Nanobody variants against YukD from Lachnospiraceae

The target was YukD, a protein of the WXG100 secretion system (Wss) from Lachnospiraceae.

Target sequence: MIIVDVFVPAVDRTYNFSLNESVSIGSIISEVTEMIEQKERVHLAGNKAELRLYNKEKKCPLPEDNTLNECSIKTGESLILV

Starting nanobody: EVQLVESGGGLVQAGGSLRLFCAASGFSISDYLMAWLRQAPGKRREWVAYIYPDGSTNYADSVRDRFTISRDNAKNTVSLQMNSLKPEDTAIYFCAAFRVLGGSVGLGLIEIAHWGQGTQVTVSS

Predicted structure:
């Protein structure tokens, strides 16, 4: 389990998550989105399949079929869900 | 009153060891993610080590194999054994308690519950 910050521009908030770095990023996006939508009582996107997870410094989204471990994401890194 | 109080900091020569202690009062640590974070001058606070309620642990790469976090739920304490200390370990060390709100794929939302005030560790070259 790694600990990261996830910035969500749609609600202008940053959340801390403990994530399993060995499951698919697609599964992580789905679960993180649901937890935030329930907590904030909003929808983050009209089409949830369009949400992507970025490392703060990356130009492209993290590949959904990969794991965070395969992308070398470590505790303390900042991600963006947009 | 709810408190986390750190102790055991001080001045030590490079290559030396220190053991930090964190005592909790006013709440039980049993269900919390307990962590040590540190902040060097001019830098952001960073994760050092953390320990889940089930006893599983993780460490920053810079301290892995040198530092050991442990918890004692009966004494309501957390400790950090720091070996082979380097000047870059110089920082204020903070004990923290986090709530973990679970999800279905083994993830959790982490929410800070309590911070300690910190203890200074200085490693001289």

All structures and outcomes here were computed rather than measured, with each mutant ranked by how favorable its interface looked in a predicted complex.

The first mutant combined Y50T, S104I and L109F. In the starting design, Y50 in CDR2 hydrogen-bonded to the target's M1 backbone and to T75, and lay against I3 and T75. In CDR3, S104 only grazed target E31, while L109 rested on target Y15, F17 and K39. The mutant ranked far lower than the start, which remained the current lead. It could not be placed on the target with confidence, and the drop could not be assigned to any one mutation.

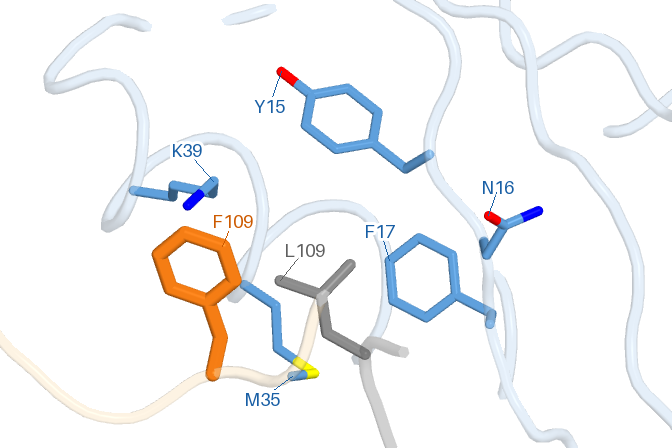
L109F is shown by target Y15, F17 and K39, with the mutant laid onto the earlier design's pose, the old side chain in gray, the new one in orange and target residues in blue. Here and below, any dashes link polar atoms that lie close in one sampled model; some don't hold up in repeat predictions, and the text doesn't count them.

Y50L alone put a leucine in place of the tyrosine that met target M1, I3 and T75. This ranked far below the current lead and gave no reliable pose. Leucine keeps some hydrophobic bulk, but its forked end may fit poorly where the flat ring had lain.

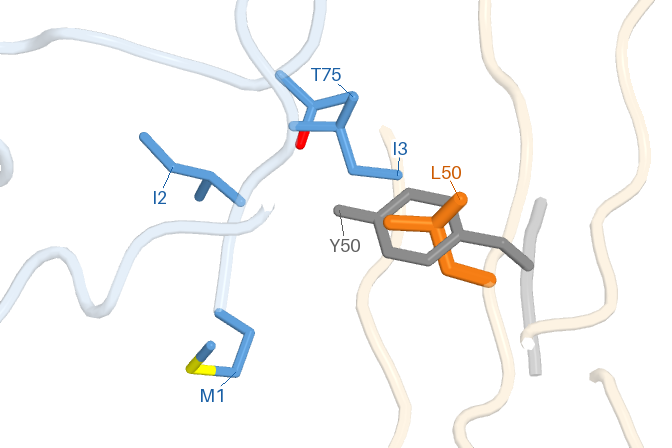
Y50L is shown with target M1, I2, I3 and T75.

Next, Y50W enlarged the same ring, alongside G103E and E111Y in CDR3. G103 had made only glancing contact with target M35, whereas E111 had formed a salt bridge with target K39. The combination ranked far lower, and its binding mode was uncertain. Crowding by tryptophan, a stiffer loop without glycine or the loss of the negative charge at 111 could each have contributed.

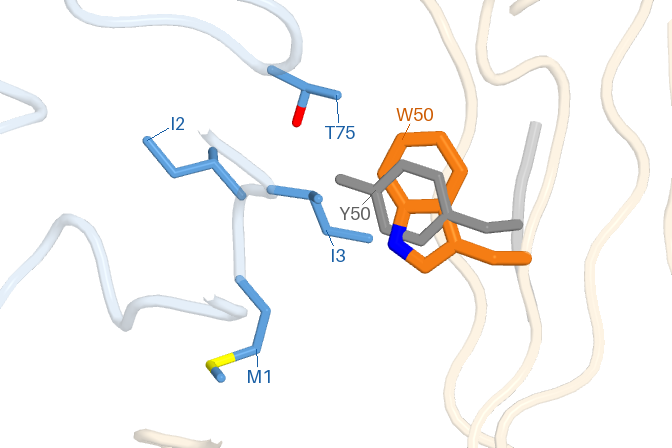
Y50W appears beside target M1, I2, I3 and T75.

N58S shortened a CDR2 side chain that hydrogen-bonded to the backbone of target M1. It ranked lower than the current lead. No dependable pose emerged, but serine may simply be too small to engage the target's N-terminus from this position, by either polar or nonpolar contact.

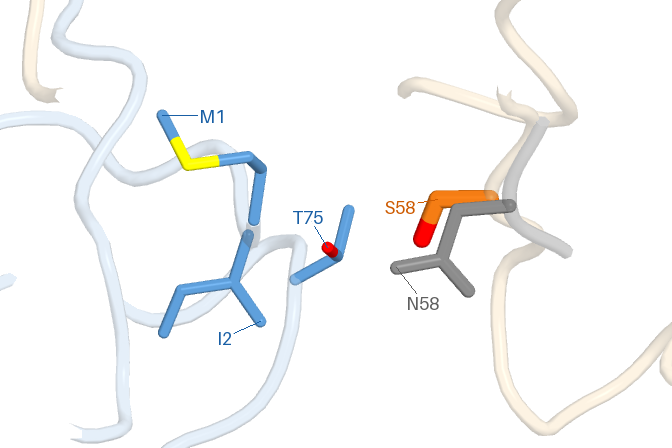
The close-up shows N58S near target M1, I2 and T75.

Y50T was then tried by itself, leaving a small polar side chain where tyrosine had reached target M1, I3 and T75. The result ranked far lower, with no trustworthy placement on the target. This mutation was therefore damaging even without its earlier partners. Threonine's hydroxyl sits close to the backbone and probably cannot reach the groups that tyrosine's hydroxyl did.

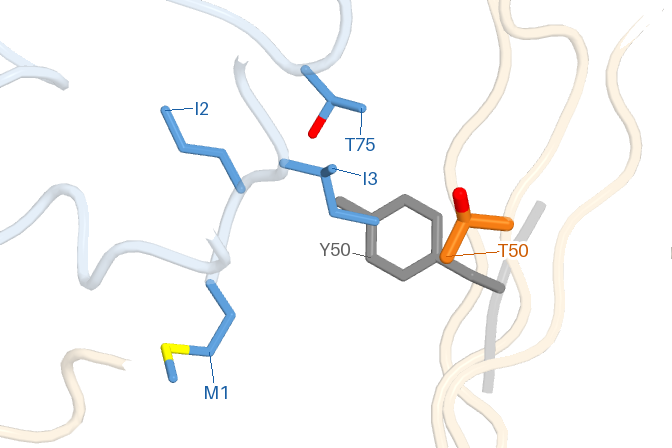
Y50T is drawn with target M1, I2, I3 and T75.

In CDR3, I110T altered a residue that both lay against target N16 and shared a backbone hydrogen bond with it. The mutant ranked far below the current lead, and its contacts could not be read with confidence. Threonine has the same backbone groups, so the likelier cause lay in the side chain: isoleucine's larger nonpolar surface may help seat the loop along the target's strand.

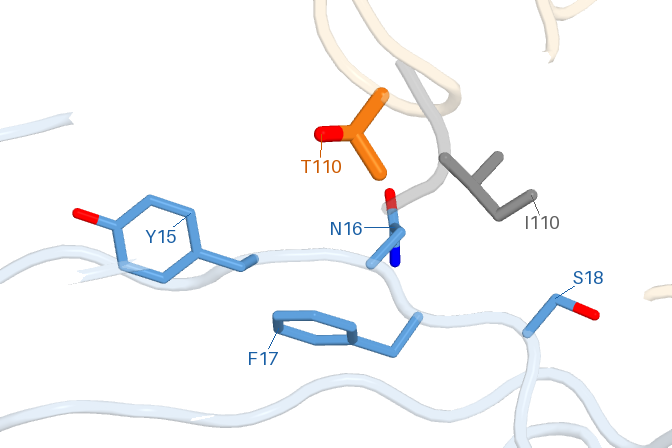
I110T is shown by target Y15, N16, F17 and S18, with the mutant laid onto the earlier design's pose.

L109H introduced a polar ring where leucine had touched target Y15, F17 and K39. It too ranked far lower and lacked a convincing pose. Aromatic rings and the hydrocarbon stem of a lysine make a largely nonpolar surface, which plausibly suits leucine better than histidine.

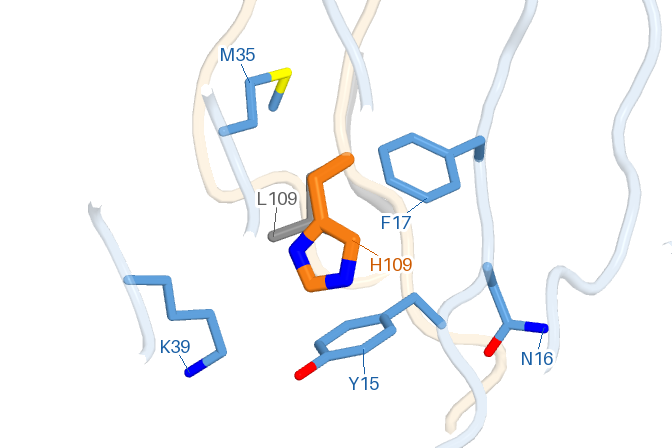
L109H is shown among target Y15, F17, M35 and K39.

Y50V placed a small, branched hydrophobic residue at the position that had hydrogen-bonded to target M1 and T75 and covered I3. It ranked about level with the current lead and was not carried forward. V50 kept only the contact with target I3. Nearby, the binder's N58 gained a hydrogen bond to target T75, and its framework residue W47 traded contact with target T75 for N16. These adjustments may have offset the loss, so the tyrosine's hydrogen bonds were not indispensable. The contrast with threonine, which has nearly the same shape, suggests that a small residue here needs to be nonpolar against I3.

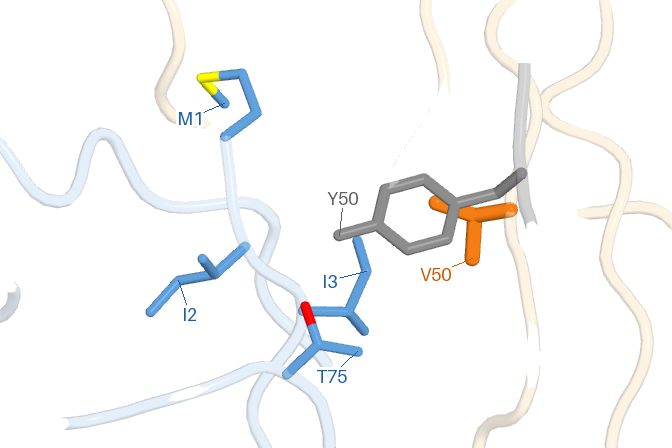
Y50V appears with target M1, I2, I3 and T75.

Another mutant joined L33M in CDR1 with V105W and L109Q in CDR3. L33 had only brushed target I3, V105 had no consistent partner, and L109 had occupied the surface formed by target Y15, F17 and K39. Together they ranked far lower, leaving the pose unresolved. A penalty for polar glutamine at 109 would agree with the histidine result, although the other two mutations could not be cleared.

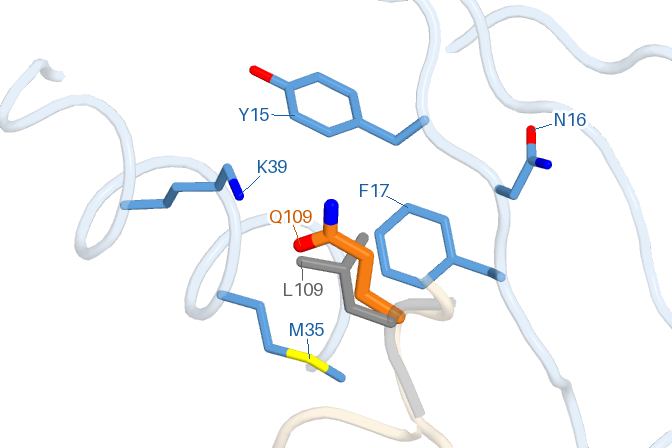
The view shows L109Q with target Y15, F17, M35 and K39.

E111R reversed the charge of the residue that paired with target K39. Its rank fell far below that of the current lead. There was no reliable structure to inspect, but an arginine facing a lysine would be expected to turn attraction into repulsion, which could cost more than merely losing the salt bridge.

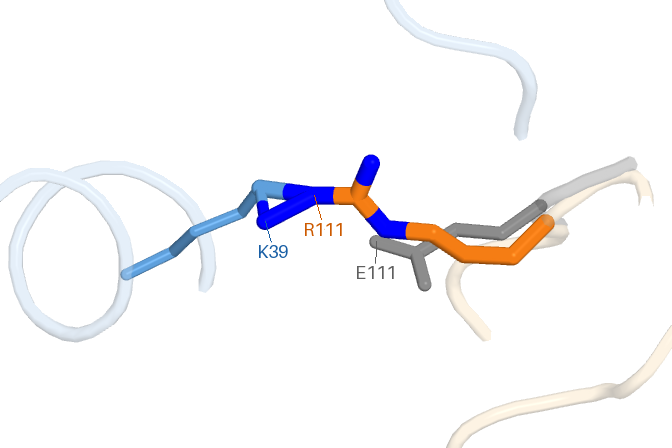
E111R is shown with target K39.

Y52I, V105N and I110Y were made together. Y52 in CDR2 had lain against target M1 and S18 and hydrogen-bonded to S18, V105 had no lasting contact, and I110 had paired with target N16. This mutant ranked far lower, with no well-defined placement. Removing the tyrosine at 52 and forcing a large ring in at 110 were both plausible causes, and the mutant did not separate them.

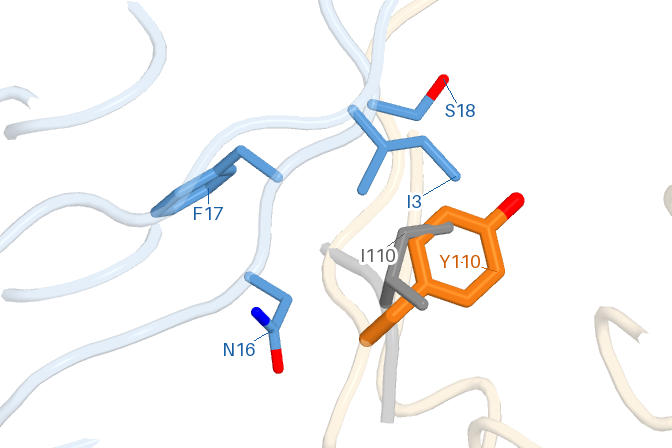
I110Y is drawn beside target I3, N16, F17 and S18.

The combination of Y50F, Y52L and L109I removed the hydroxyl directed at target M1 and T75, replaced the tyrosine on target S18, and moved the branch point of the side chain on target Y15, F17 and K39. It ranked lower than the current lead, which was still the starting design. The pose was again uncertain. Keeping all three side chains hydrophobic was not enough, perhaps because shape and polar contacts also mattered.

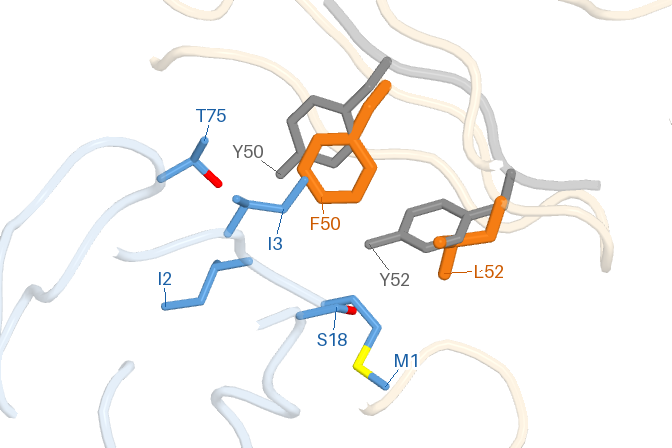
Y50F and Y52L are shown with target M1, I3, S18 and T75.

L107V trimmed one carbon from a CDR3 side chain that sat among target F17, L19, E31 and M35, where a strand meets a helix. The mutant ranked far higher and became the current lead. V107 retained those partners and added target V32, while the binder's Y52 lost its contact with target M1. The shorter valine, which branches next to the backbone, may have settled more snugly between strand and helix and favored an extended shape in this stretch of CDR3.

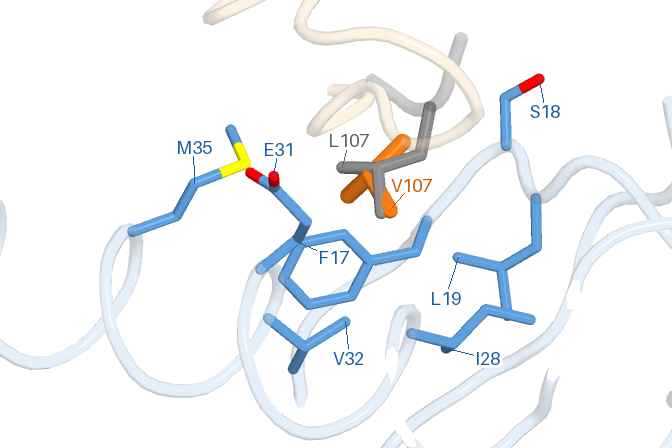
L107V appears among target F17, L19, I28, E31, V32 and M35.

On the L107V background, G108S added a side chain to the neighboring glycine, whose backbone hydrogen-bonded to that of target S18. This ranked higher, and the current lead now carried both mutations. S108 kept the backbone bond without gaining a partner, while V107 lost contact with target M35, and I110 with target F17 and S18. The contacts did not explain the gain. One possibility is that replacing flexible glycine steadied the loop in its strand-pairing shape.

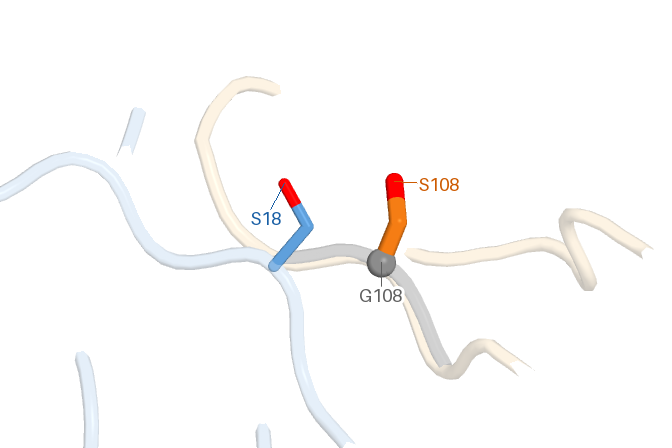
G108S is shown next to target S18.

Y52I was next made as a single mutation in that lead, replacing the tyrosine that lay against target S18 and hydrogen-bonded to it. It ranked far lower and was set aside. I52 made no sustained contact with the target, and farther away the binder's L109 and E111 both lost their hold on target K39. Isoleucine probably lacked the reach to meet S18, and its side chain could not replace the hydrogen bond.

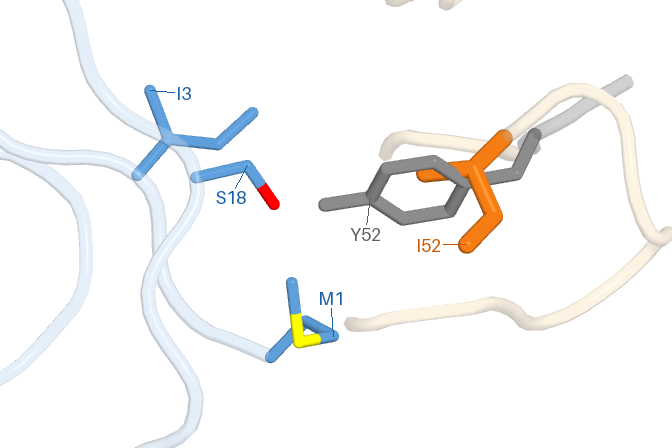
The close-up shows Y52I with target M1, I3 and S18.

N58F, L101I and S108I were then introduced together. N58 had hydrogen-bonded to the backbone of target M1, L101 in CDR3 had scarcely reached target M35, and S108 had paired with the backbone of target S18. The mutant ranked higher and took over as the current lead with all three mutations. F58 and I108 both pressed against target M1, and I108 preserved the backbone bond, while I101 had no regular contact. The binder's V107 picked up target V32 again, and the salt bridge from E111 to target K39 disappeared. Hydrophobic contact around the methionine may have outweighed the lost polar interactions, but no single mutation could be given the credit.

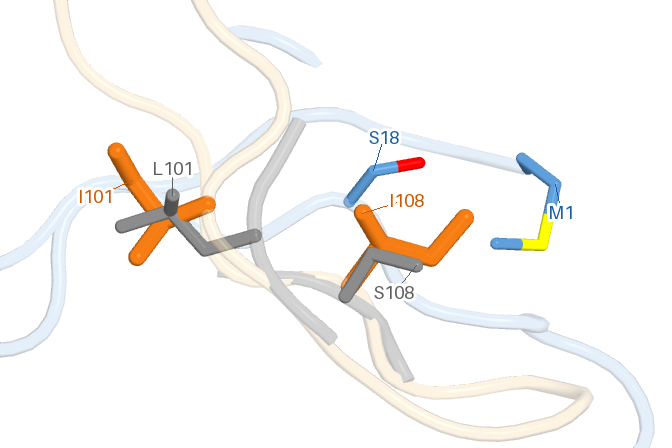
S108I and L101I are drawn with target M1 and S18.

Y52Q substituted a flexible amide for the tyrosine that still touched and hydrogen-bonded to target S18. The mutant ranked far below the current lead and was not kept. Q52 only skimmed target M1 and S18, and packing against target T75 passed from the binder's Y50 to F58. Since both polar glutamine and nonpolar isoleucine fared badly here, the position probably depends on tyrosine's combination of a rigid ring and a far-reaching hydroxyl.

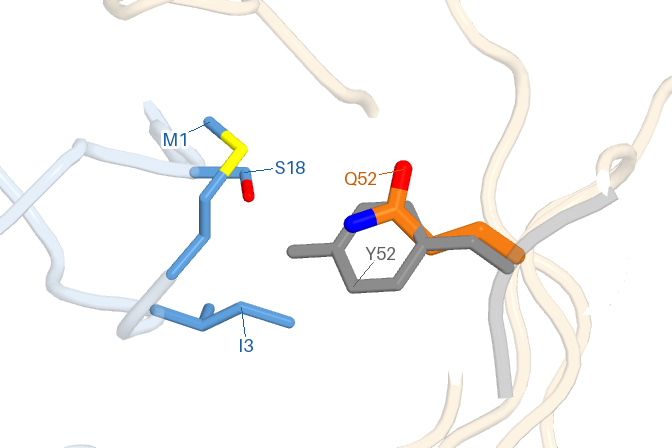
Y52Q appears beside target M1, I3 and S18.

The best design overall carried N58F, L101I, L107V and G108I, the last by way of serine. It ranked far higher than the start, and its interface was predicted with confidence.

Final nanobody: EVQLVESGGGLVQAGGSLRLFCAASGFSISDYLMAWLRQAPGKRREWVAYIYPDGSTFYADSVRDRFTISRDNAKNTVSLQMNSLKPEDTAIYFCAAFRVIGGSVGVILIEIAHWGQGTQVTVSS

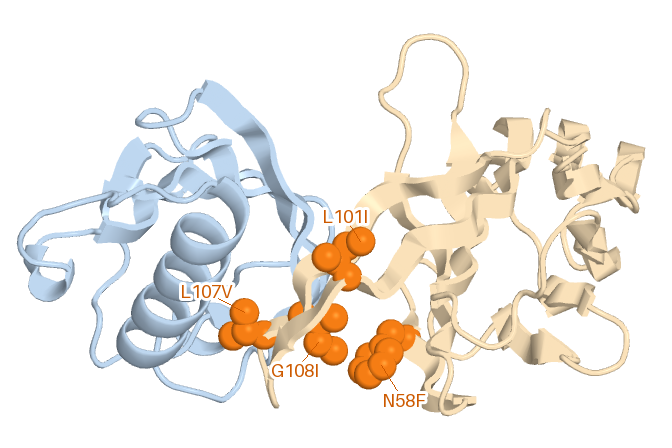
The whole final complex is shown with the target in pale blue, the binder in pale orange and the side chains that differ from the start as orange spheres.

Against this target, the predictions favored a CDR3 running along the strand from Y15 to L19. In the best design, binder G106, I108 and I110 made backbone hydrogen bonds to target N20, S18 and N16, respectively, and binder S104 hydrogen-bonded to target E31. The side chains along the strand were best kept aliphatic. Valine at 107, set among target F17, L19, I28, E31 and V32, gave the clearest single gain. Leucine suited 109, against target Y15, F17 and M35, and isoleucine suited 110, against target I3 and N16.

The predictions also favored covering the target's N-terminal region. Binder F58 and I108 met target M1, although they were only tested together with L101I. Binder L33, W47 and Y50 lay on target I3, with W47 and Y50 also reaching T75, and framework D61 formed a salt bridge with target K74. Tyrosine was preferred at 52, where it met target S18, and at 50 only valine matched tyrosine among the residues tried. The mutations to avoid on predicted binding were polar replacements at 109 or 110, isoleucine or glutamine at 52, leucine or threonine at 50, serine at 58, and arginine at 111 near target K39, even though the best design did without the salt bridge there.